# Nanobody variants against a ketosteroid isomerase-related protein

## The starting design and how it sat

The starting design was a 120-residue nanobody (VHH) modelled against a ketosteroid isomerase-related protein from Actinomycetota. All structures and outcomes here were computed from predicted complexes and their interfaces, and none was measured.

Target sequence: MDAVEIVRRSYEAFARGDMDAVVADMHDNIEWQQAQGLPHGGTYHGLAEVRRNVFDPLDRDWWSEFSALPDEFLDAGAEVVVLGRYRGTARQTGKRLDVPFVHVWSLRAGKAWRFRQFLDTRGWVEALAPNR

Starting nanobody: EVQLLESGGGLVQPGGSLRLSCAASGFGKFGMLLSWVRQAPGKGPEWVSAIRWKDGSTDYADSVKGRFTISRDNSKNTLYLQMNSLRAEDTAVYYCAKNWDRYSGEPLYRGQGTLVTVSS

Predicted complex (target, then binder):
């Protein structure tokens, strides 16, 4: 199975809310880099930290609705680059999230060992910020 | 394969009741917020109610508060809308939807709908 299809399956699983399927093709020791400008920005190691610090807060704390919508998958050899948009509604403020992202997946032996996130972090942070 | 399939629509007199069902299949539990949305003839979509699958919390449009009740059955992956004290203005096609974006009116997933007609 080619690298793009492995990565595409994770986005399809996320869209339907199947988190076990999202991580099925990831190494247990994956390095997961969240964009520095986000409240949870930084690097997480292993699927347990990723679920606890990245996935769980999305639904639990921040967004009443949240989607990661891929537009384009670029095969870059050992990496797959995904261009897309985050859309959603902030739980506390009701404000809209609608920002572009780039995700960079590094694969080895058919499993992802590194994920790097880049996005318009201002749009994300502003959606969570209360009105003055 | 993901599906949302509505049923239970029909013709009912004003003041009557109807219960709509939505069978959801192929979805996981993460971020599962299901909504009822209705569209009256010649009108745009109107959000009606939502339930958060994980904790069961609910919300309602002001136009239906006190008359409609949203609920779920986790064992059957089924969403319900109990509609009481129906009025002519409740006439619409009722859809269940996942990830309803109220700004765009475009969900990630929507069923084909079930028609409710309230008429004397």

Residues are numbered sequentially along each chain, without an antibody numbering scheme.

The nanobody's CDR1 lay against the end of a target helix, where Gly28, Lys29 and Phe30 made backbone hydrogen bonds with the target's Arg16 and Gly17. In CDR2, Arg52 formed a salt bridge with target Asp59. CDR3 ran alongside the target's strands, with Asn99 hydrogen-bonding to target Ser67 and the backbone of target Phe66, while Asp101 and Tyr103 met target Arg96. This design was the first lead, and each variant was built from the current lead and compared with it.

## CDR1 and its surroundings

Gly28→Asp added an acidic side chain to a residue whose backbone bonded to that of target Arg16. Predicted binding was greatly reduced, and the nanobody could not be placed reliably. Glycine fits tight spaces and adopts backbone angles that other residues resist, and either property may have mattered here.

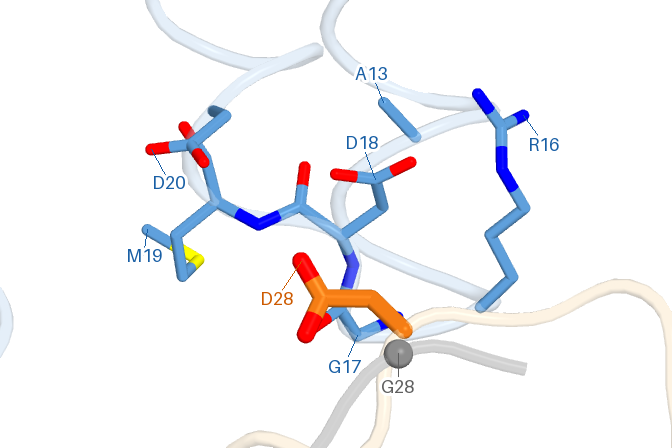
Gly28→Asp overlaid on the lead's pose near target Arg16, Gly17 and Asp18, with the old residue in gray, the new side chain in orange and the target's residues in blue. Dashes in these pictures mark polar contacts in a single prediction; the text counts only contacts that most of the models share.

Gly26→Glu + Phe30→Asn changed a glycine that grazed target Arg16 and a ring nestled among target Phe14, Gly17, Met19, Phe55, Leu58 and Asp59. The pair sharply reduced predicted binding and left no dependable pose. A small polar amide would probably suit that largely hydrophobic pocket poorly, although the two edits were not tested separately.

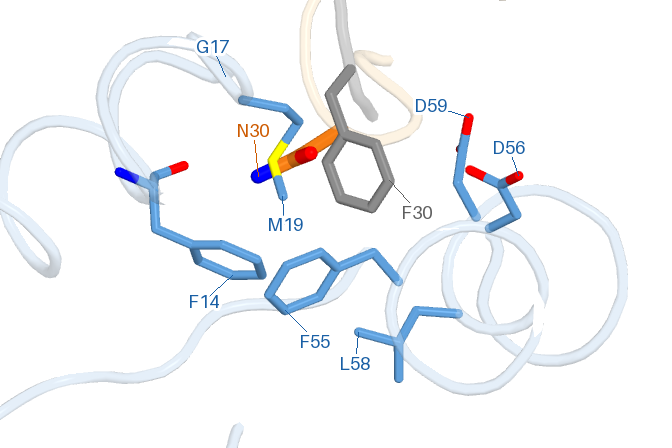
Phe30→Asn overlaid on the lead's pose, among target Phe14, Met19, Phe55 and Leu58.

Phe30→Val + Asp101→Asn replaced the same ring along with the carboxylate that paired with target Arg96. Predicted binding was again much reduced, and the model settled on no clear arrangement. Valine is hydrophobic but short, and asparagine cannot form a salt bridge, so either edit or both could have been responsible.

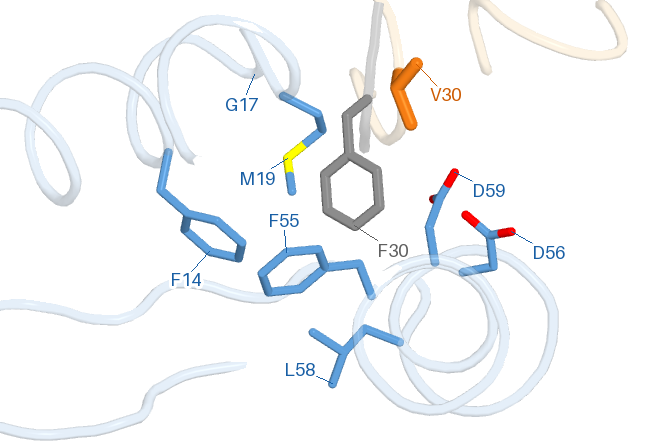
Phe30→Val superimposed on the lead's pose, with target Phe14, Met19, Phe55 and Leu58.

Leu33→Thr put a smaller, hydroxyl-bearing residue where leucine had rested against target Glu65. Predicted binding improved, and this variant became the current lead. Thr33 kept that contact and added a hydrogen bond to the backbone of target Ser64. The nanobody's Arg52 let go of that serine and bonded to the backbone of target Asp59 instead. Threonine probably suited this polar stretch of strand because it could both pack and hydrogen-bond.

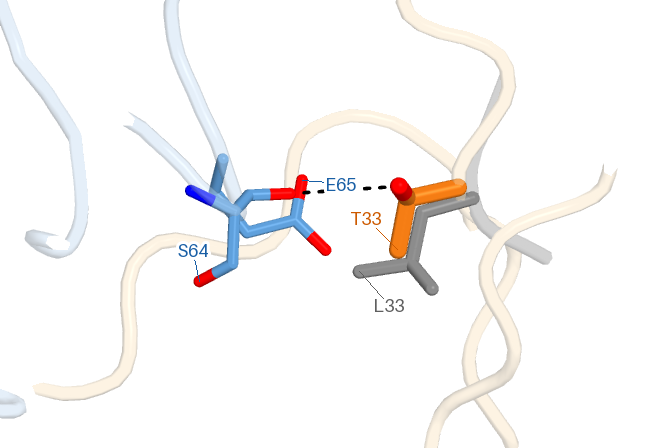
Leu33→Thr beside target Ser64 and Glu65.

## CDR3 and the neighbouring loops

Asp101→Glu lengthened an acid that, in the current lead, formed salt bridges with target Arg87 and Arg96. Although the charge was preserved, predicted binding was greatly reduced, with no trustworthy pose. The extra methylene may have pushed the carboxylate out of register with the arginines.

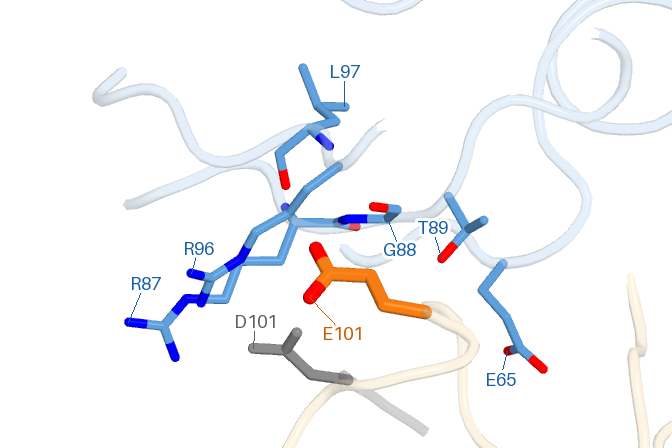
Asp101→Glu overlaid on the lead's pose near target Glu65, Arg87 and Arg96.

Leu108→Ile moved the branch point of a side chain that lay against target Ala15. This reduced predicted binding. Ile108 contacted target Leu69 instead, and the nanobody's Asp101 gained packing against target Arg87. Since the isomers are similarly hydrophobic, shape was the likelier cause.

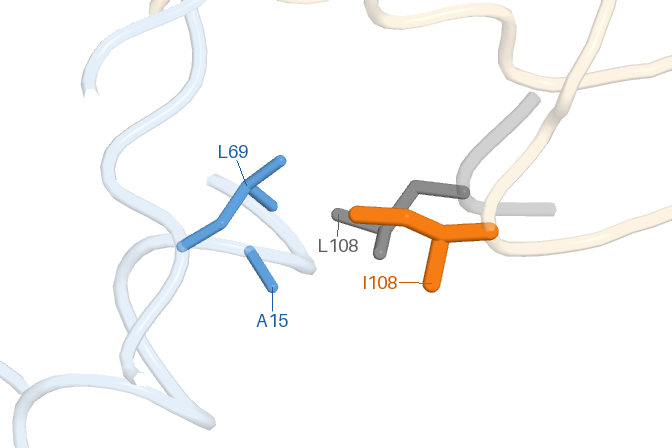
Leu108→Ile with target Ala15 and Leu69.

Leu108→Val placed a shorter side chain at the same contact with target Ala15. Predicted binding was reduced here too. Valine only brushed target Ala15, Ser67 and Leu69. Both replacements branch next to the backbone, which suggests that leucine's more distant branch fitted this position better.

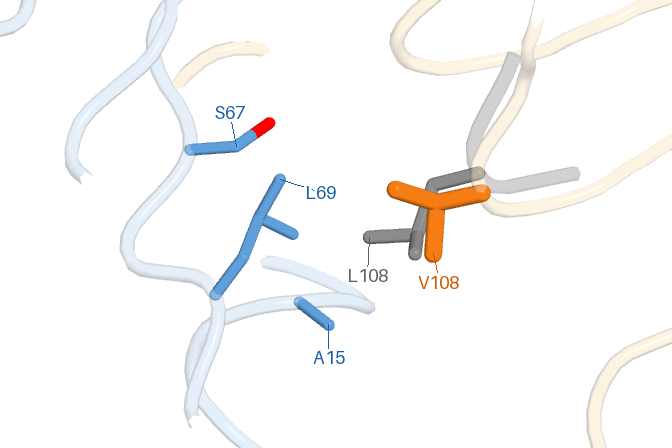
Leu108→Val with target Ala15, Ser67 and Leu69.

Phe30→Gln + Arg52→Gly exchanged the pocket-filling ring for an amide and removed an arginine that paired with target Asp59 and lay against target Arg91. The result was a large reduction in predicted binding, with the nanobody's placement uncertain. Lost hydrophobic packing is a plausible cause, but it could not be separated from the loss of the arginine.

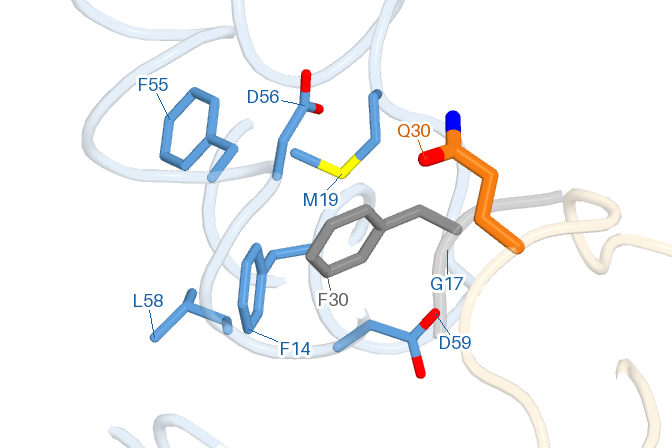
Phe30→Gln among target Phe14, Met19, Phe55 and Leu58.

Tyr103→Phe took the hydroxyl off a ring that leaned on target Arg96. Predicted binding was essentially unchanged, and the edit was not carried forward. Phe103 packed against target Lys95 and Arg96, while the nanobody's Leu108 picked up target Leu69. The ring appeared to do the work at this position, with the hydroxyl adding little.

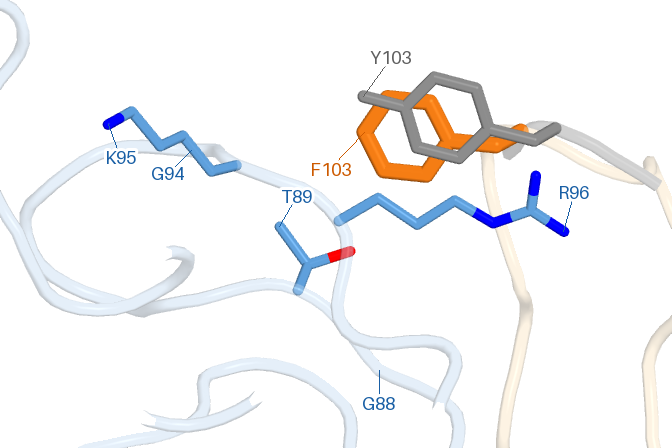
Tyr103→Phe near target Gly94, Lys95 and Arg96.

## Around the target's Arg16 and Arg96

Gly28→Tyr introduced a bulky ring at the backbone link to target Arg16. Predicted binding was strongly reduced, and no reliable complex emerged. The ring may have crowded the target or distorted the nanobody's loop.

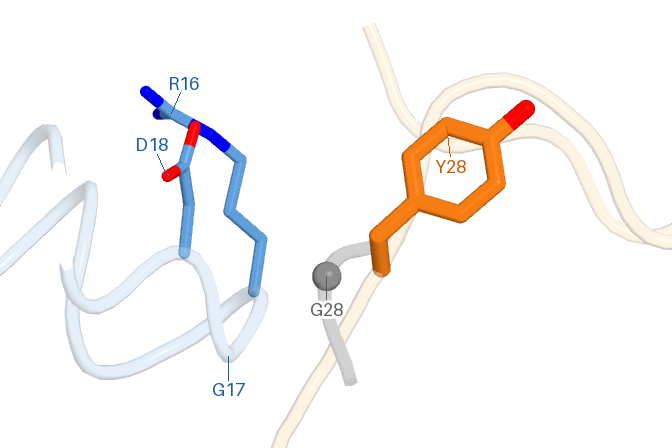
Gly28→Tyr superimposed on the lead's pose beside target Arg16, Gly17 and Asp18.

Gly28→Ser made a much smaller addition at the same link to target Arg16. It also greatly reduced predicted binding and left the pose unresolved. With acidic, aromatic and small polar replacements all faring alike, the position probably needed glycine's backbone freedom or its lack of a side chain.

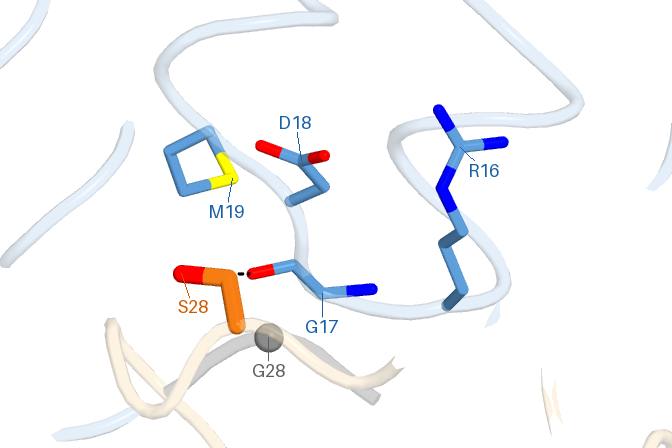
Gly28→Ser near target Arg16, Gly17, Asp18 and Met19.

Tyr103→Arg swapped the ring lying on target Arg96 for a positively charged side chain. Predicted binding was heavily reduced. Arg103 still touched the target arginine, but this brought like charges together, and the nanobody shifted on the target. Given that phenylalanine was tolerated, repulsion and loss of the ring were both reasonable explanations.

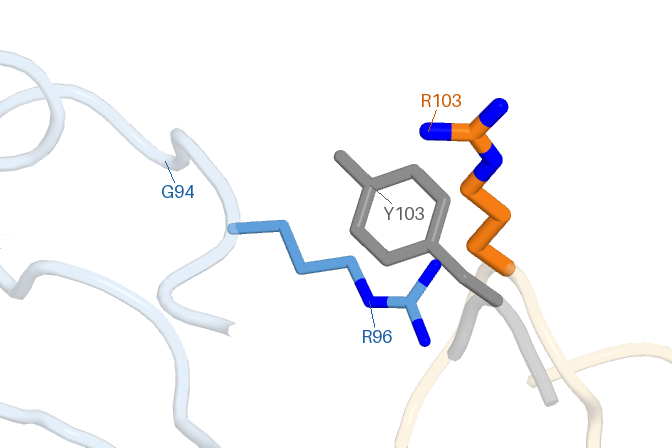
Tyr103→Arg beside target Gly94 and Arg96.

Tyr109→Arg replaced a ring that covered target Ala15 and Arg16. This variant showed far weaker predicted binding and could not be positioned with confidence. The edit may have sacrificed aromatic packing while bringing a positive charge too near the target's arginine.

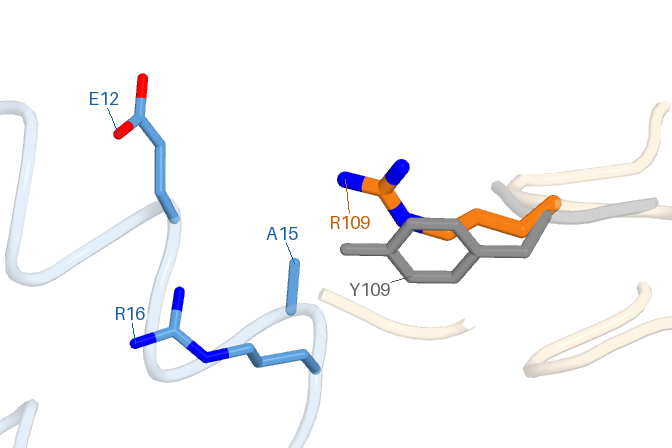
Tyr109→Arg overlaid on the lead's pose near target Glu12, Ala15 and Arg16.

## The target's helices and the pocket between them

Lys29→Asp + Arg52→Ile altered two basic residues. Lys29 had bonded to target Gly17 through its backbone, while Arg52 had paired with target Asp59 close to the like-charged target Arg91. Together the edits improved predicted binding, and both joined Thr33 in the current lead.

Asp29 kept the backbone bond, Ile52 settled against target Ser64, and the backbone of the nanobody's Gly31 regained a hydrogen bond to target Asp59 seen in the starting design. Relief of repulsion near target Arg91 may have outweighed the lost salt bridge, but neither edit could be credited alone.

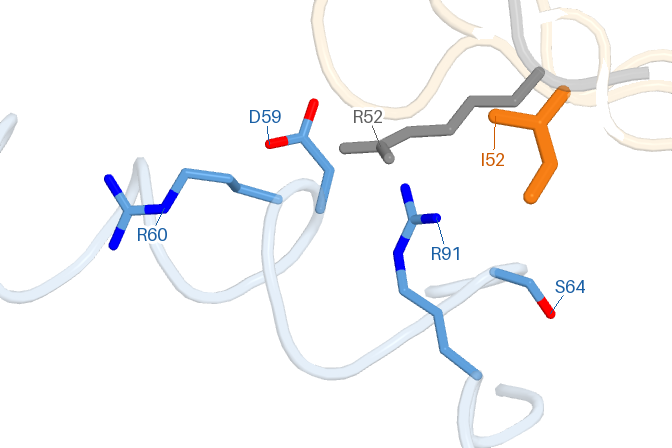
Arg52→Ile with target Asp59, Ser64 and Arg91.

Phe30→Leu, made on its own, put a smaller aliphatic side chain in the pocket lined by target Phe14, Met19, Phe55 and Leu58. Predicted binding was greatly reduced. Leu30 kept the backbone bond to target Gly17 and still touched target Phe14 and Phe55, but it no longer reached target Met19, Leu58 or Asp59. New packing between the nanobody's Thr33 and target Ser64 did not compensate. The pocket seemed to need the size and flat shape of the ring as well as its hydrophobicity.

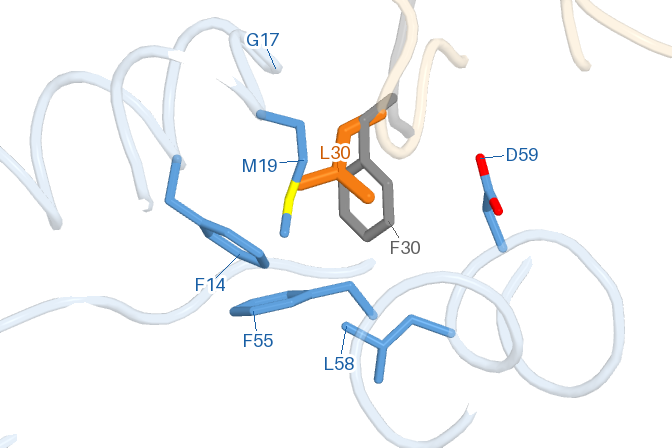
Phe30→Leu among target Phe14, Gly17, Met19, Phe55, Leu58 and Asp59.

Lys98→Glu reversed the charge of a CDR3 residue that hydrogen-bonded to the backbone of target Ala15. A steep reduction in predicted binding followed, with no credible pose. Carbonyls exposed at the end of a helix favor a positive hydrogen-bond donor, so glutamate probably lost the bond and was repelled as well.

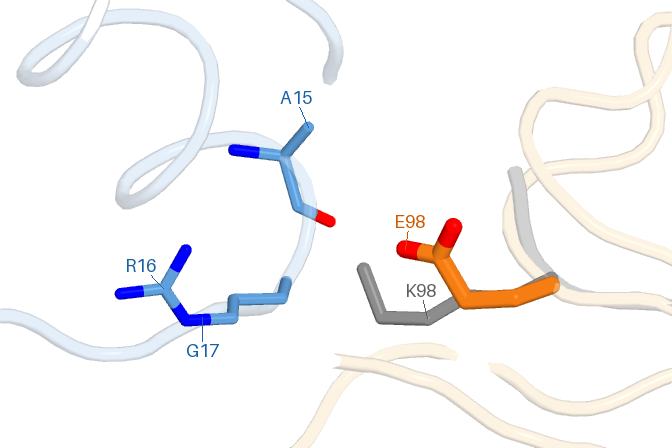
Lys98→Glu superimposed on the lead's pose beside target Ala15, Arg16 and Gly17.

Gly31→Leu added a hydrophobic side chain where only the backbone had engaged target Asp59. Predicted binding improved, making this variant the current lead. Leu31 retained the hydrogen bond and packed against target Phe14, Leu58, Asp59 and Phe66. It likely filled vacant space beside the nanobody's Phe30, extending the hydrophobic patch.

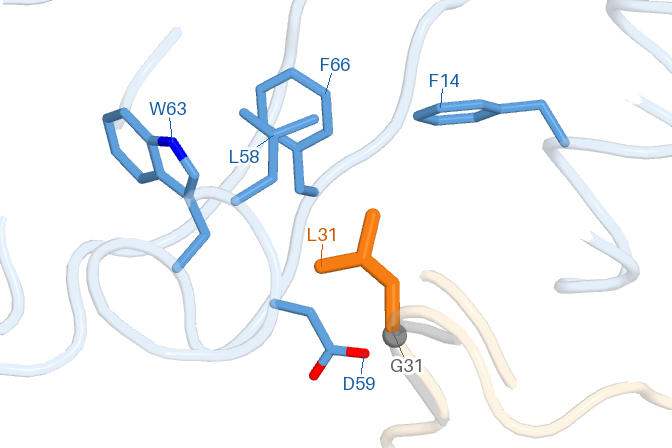
Gly31→Leu with target Phe14, Leu58, Asp59, Trp63 and Phe66.

## The whole interface

The best design overall carried Lys29→Asp + Gly31→Leu + Leu33→Thr + Arg52→Ile. Its predicted binding was greatly improved over the start, and its interface was modelled with confidence. In that model, the nanobody's unedited Lys54 and Asp55 formed salt bridges with target Asp59 and Arg91, respectively.

Final nanobody: EVQLLESGGGLVQPGGSLRLSCAASGFGDFLMTLSWVRQAPGKGPEWVSAIIWKDGSTDYADSVKGRFTISRDNSKNTLYLQMNSLRAEDTAVYYCAKNWDRYSGEPLYRGQGTLVTVSS

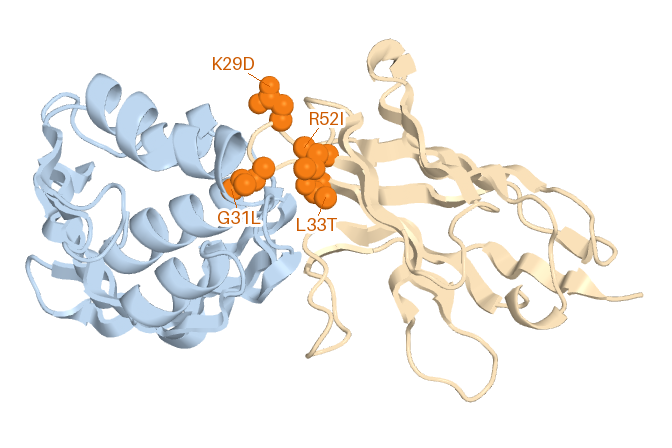
The final complex, with the target in pale blue, the nanobody in pale orange and the side chains that differ from the start as orange spheres.

For this target, the predictions favor a CDR1 that pairs its backbone with target Arg16 and Gly17 and fills the adjacent hydrophobic pocket. On the nanobody, that means glycine at 28, phenylalanine at 30, a hydrophobic side chain such as leucine at 31, and a small hydrogen-bonding one such as threonine at 33. Aspartate at 29 and isoleucine at 52 are supported only as a pair.

In CDR3, the predictions favor a positive donor at 98, the short acid aspartate at 101, an aromatic ring at 103, leucine at 108 and tyrosine at 109. They argue against adding a side chain at nanobody position 28, shrinking 30, reversing the charge at 98, lengthening 101, branching 108 next to the backbone, or placing arginine beside the target's Arg16 or Arg96.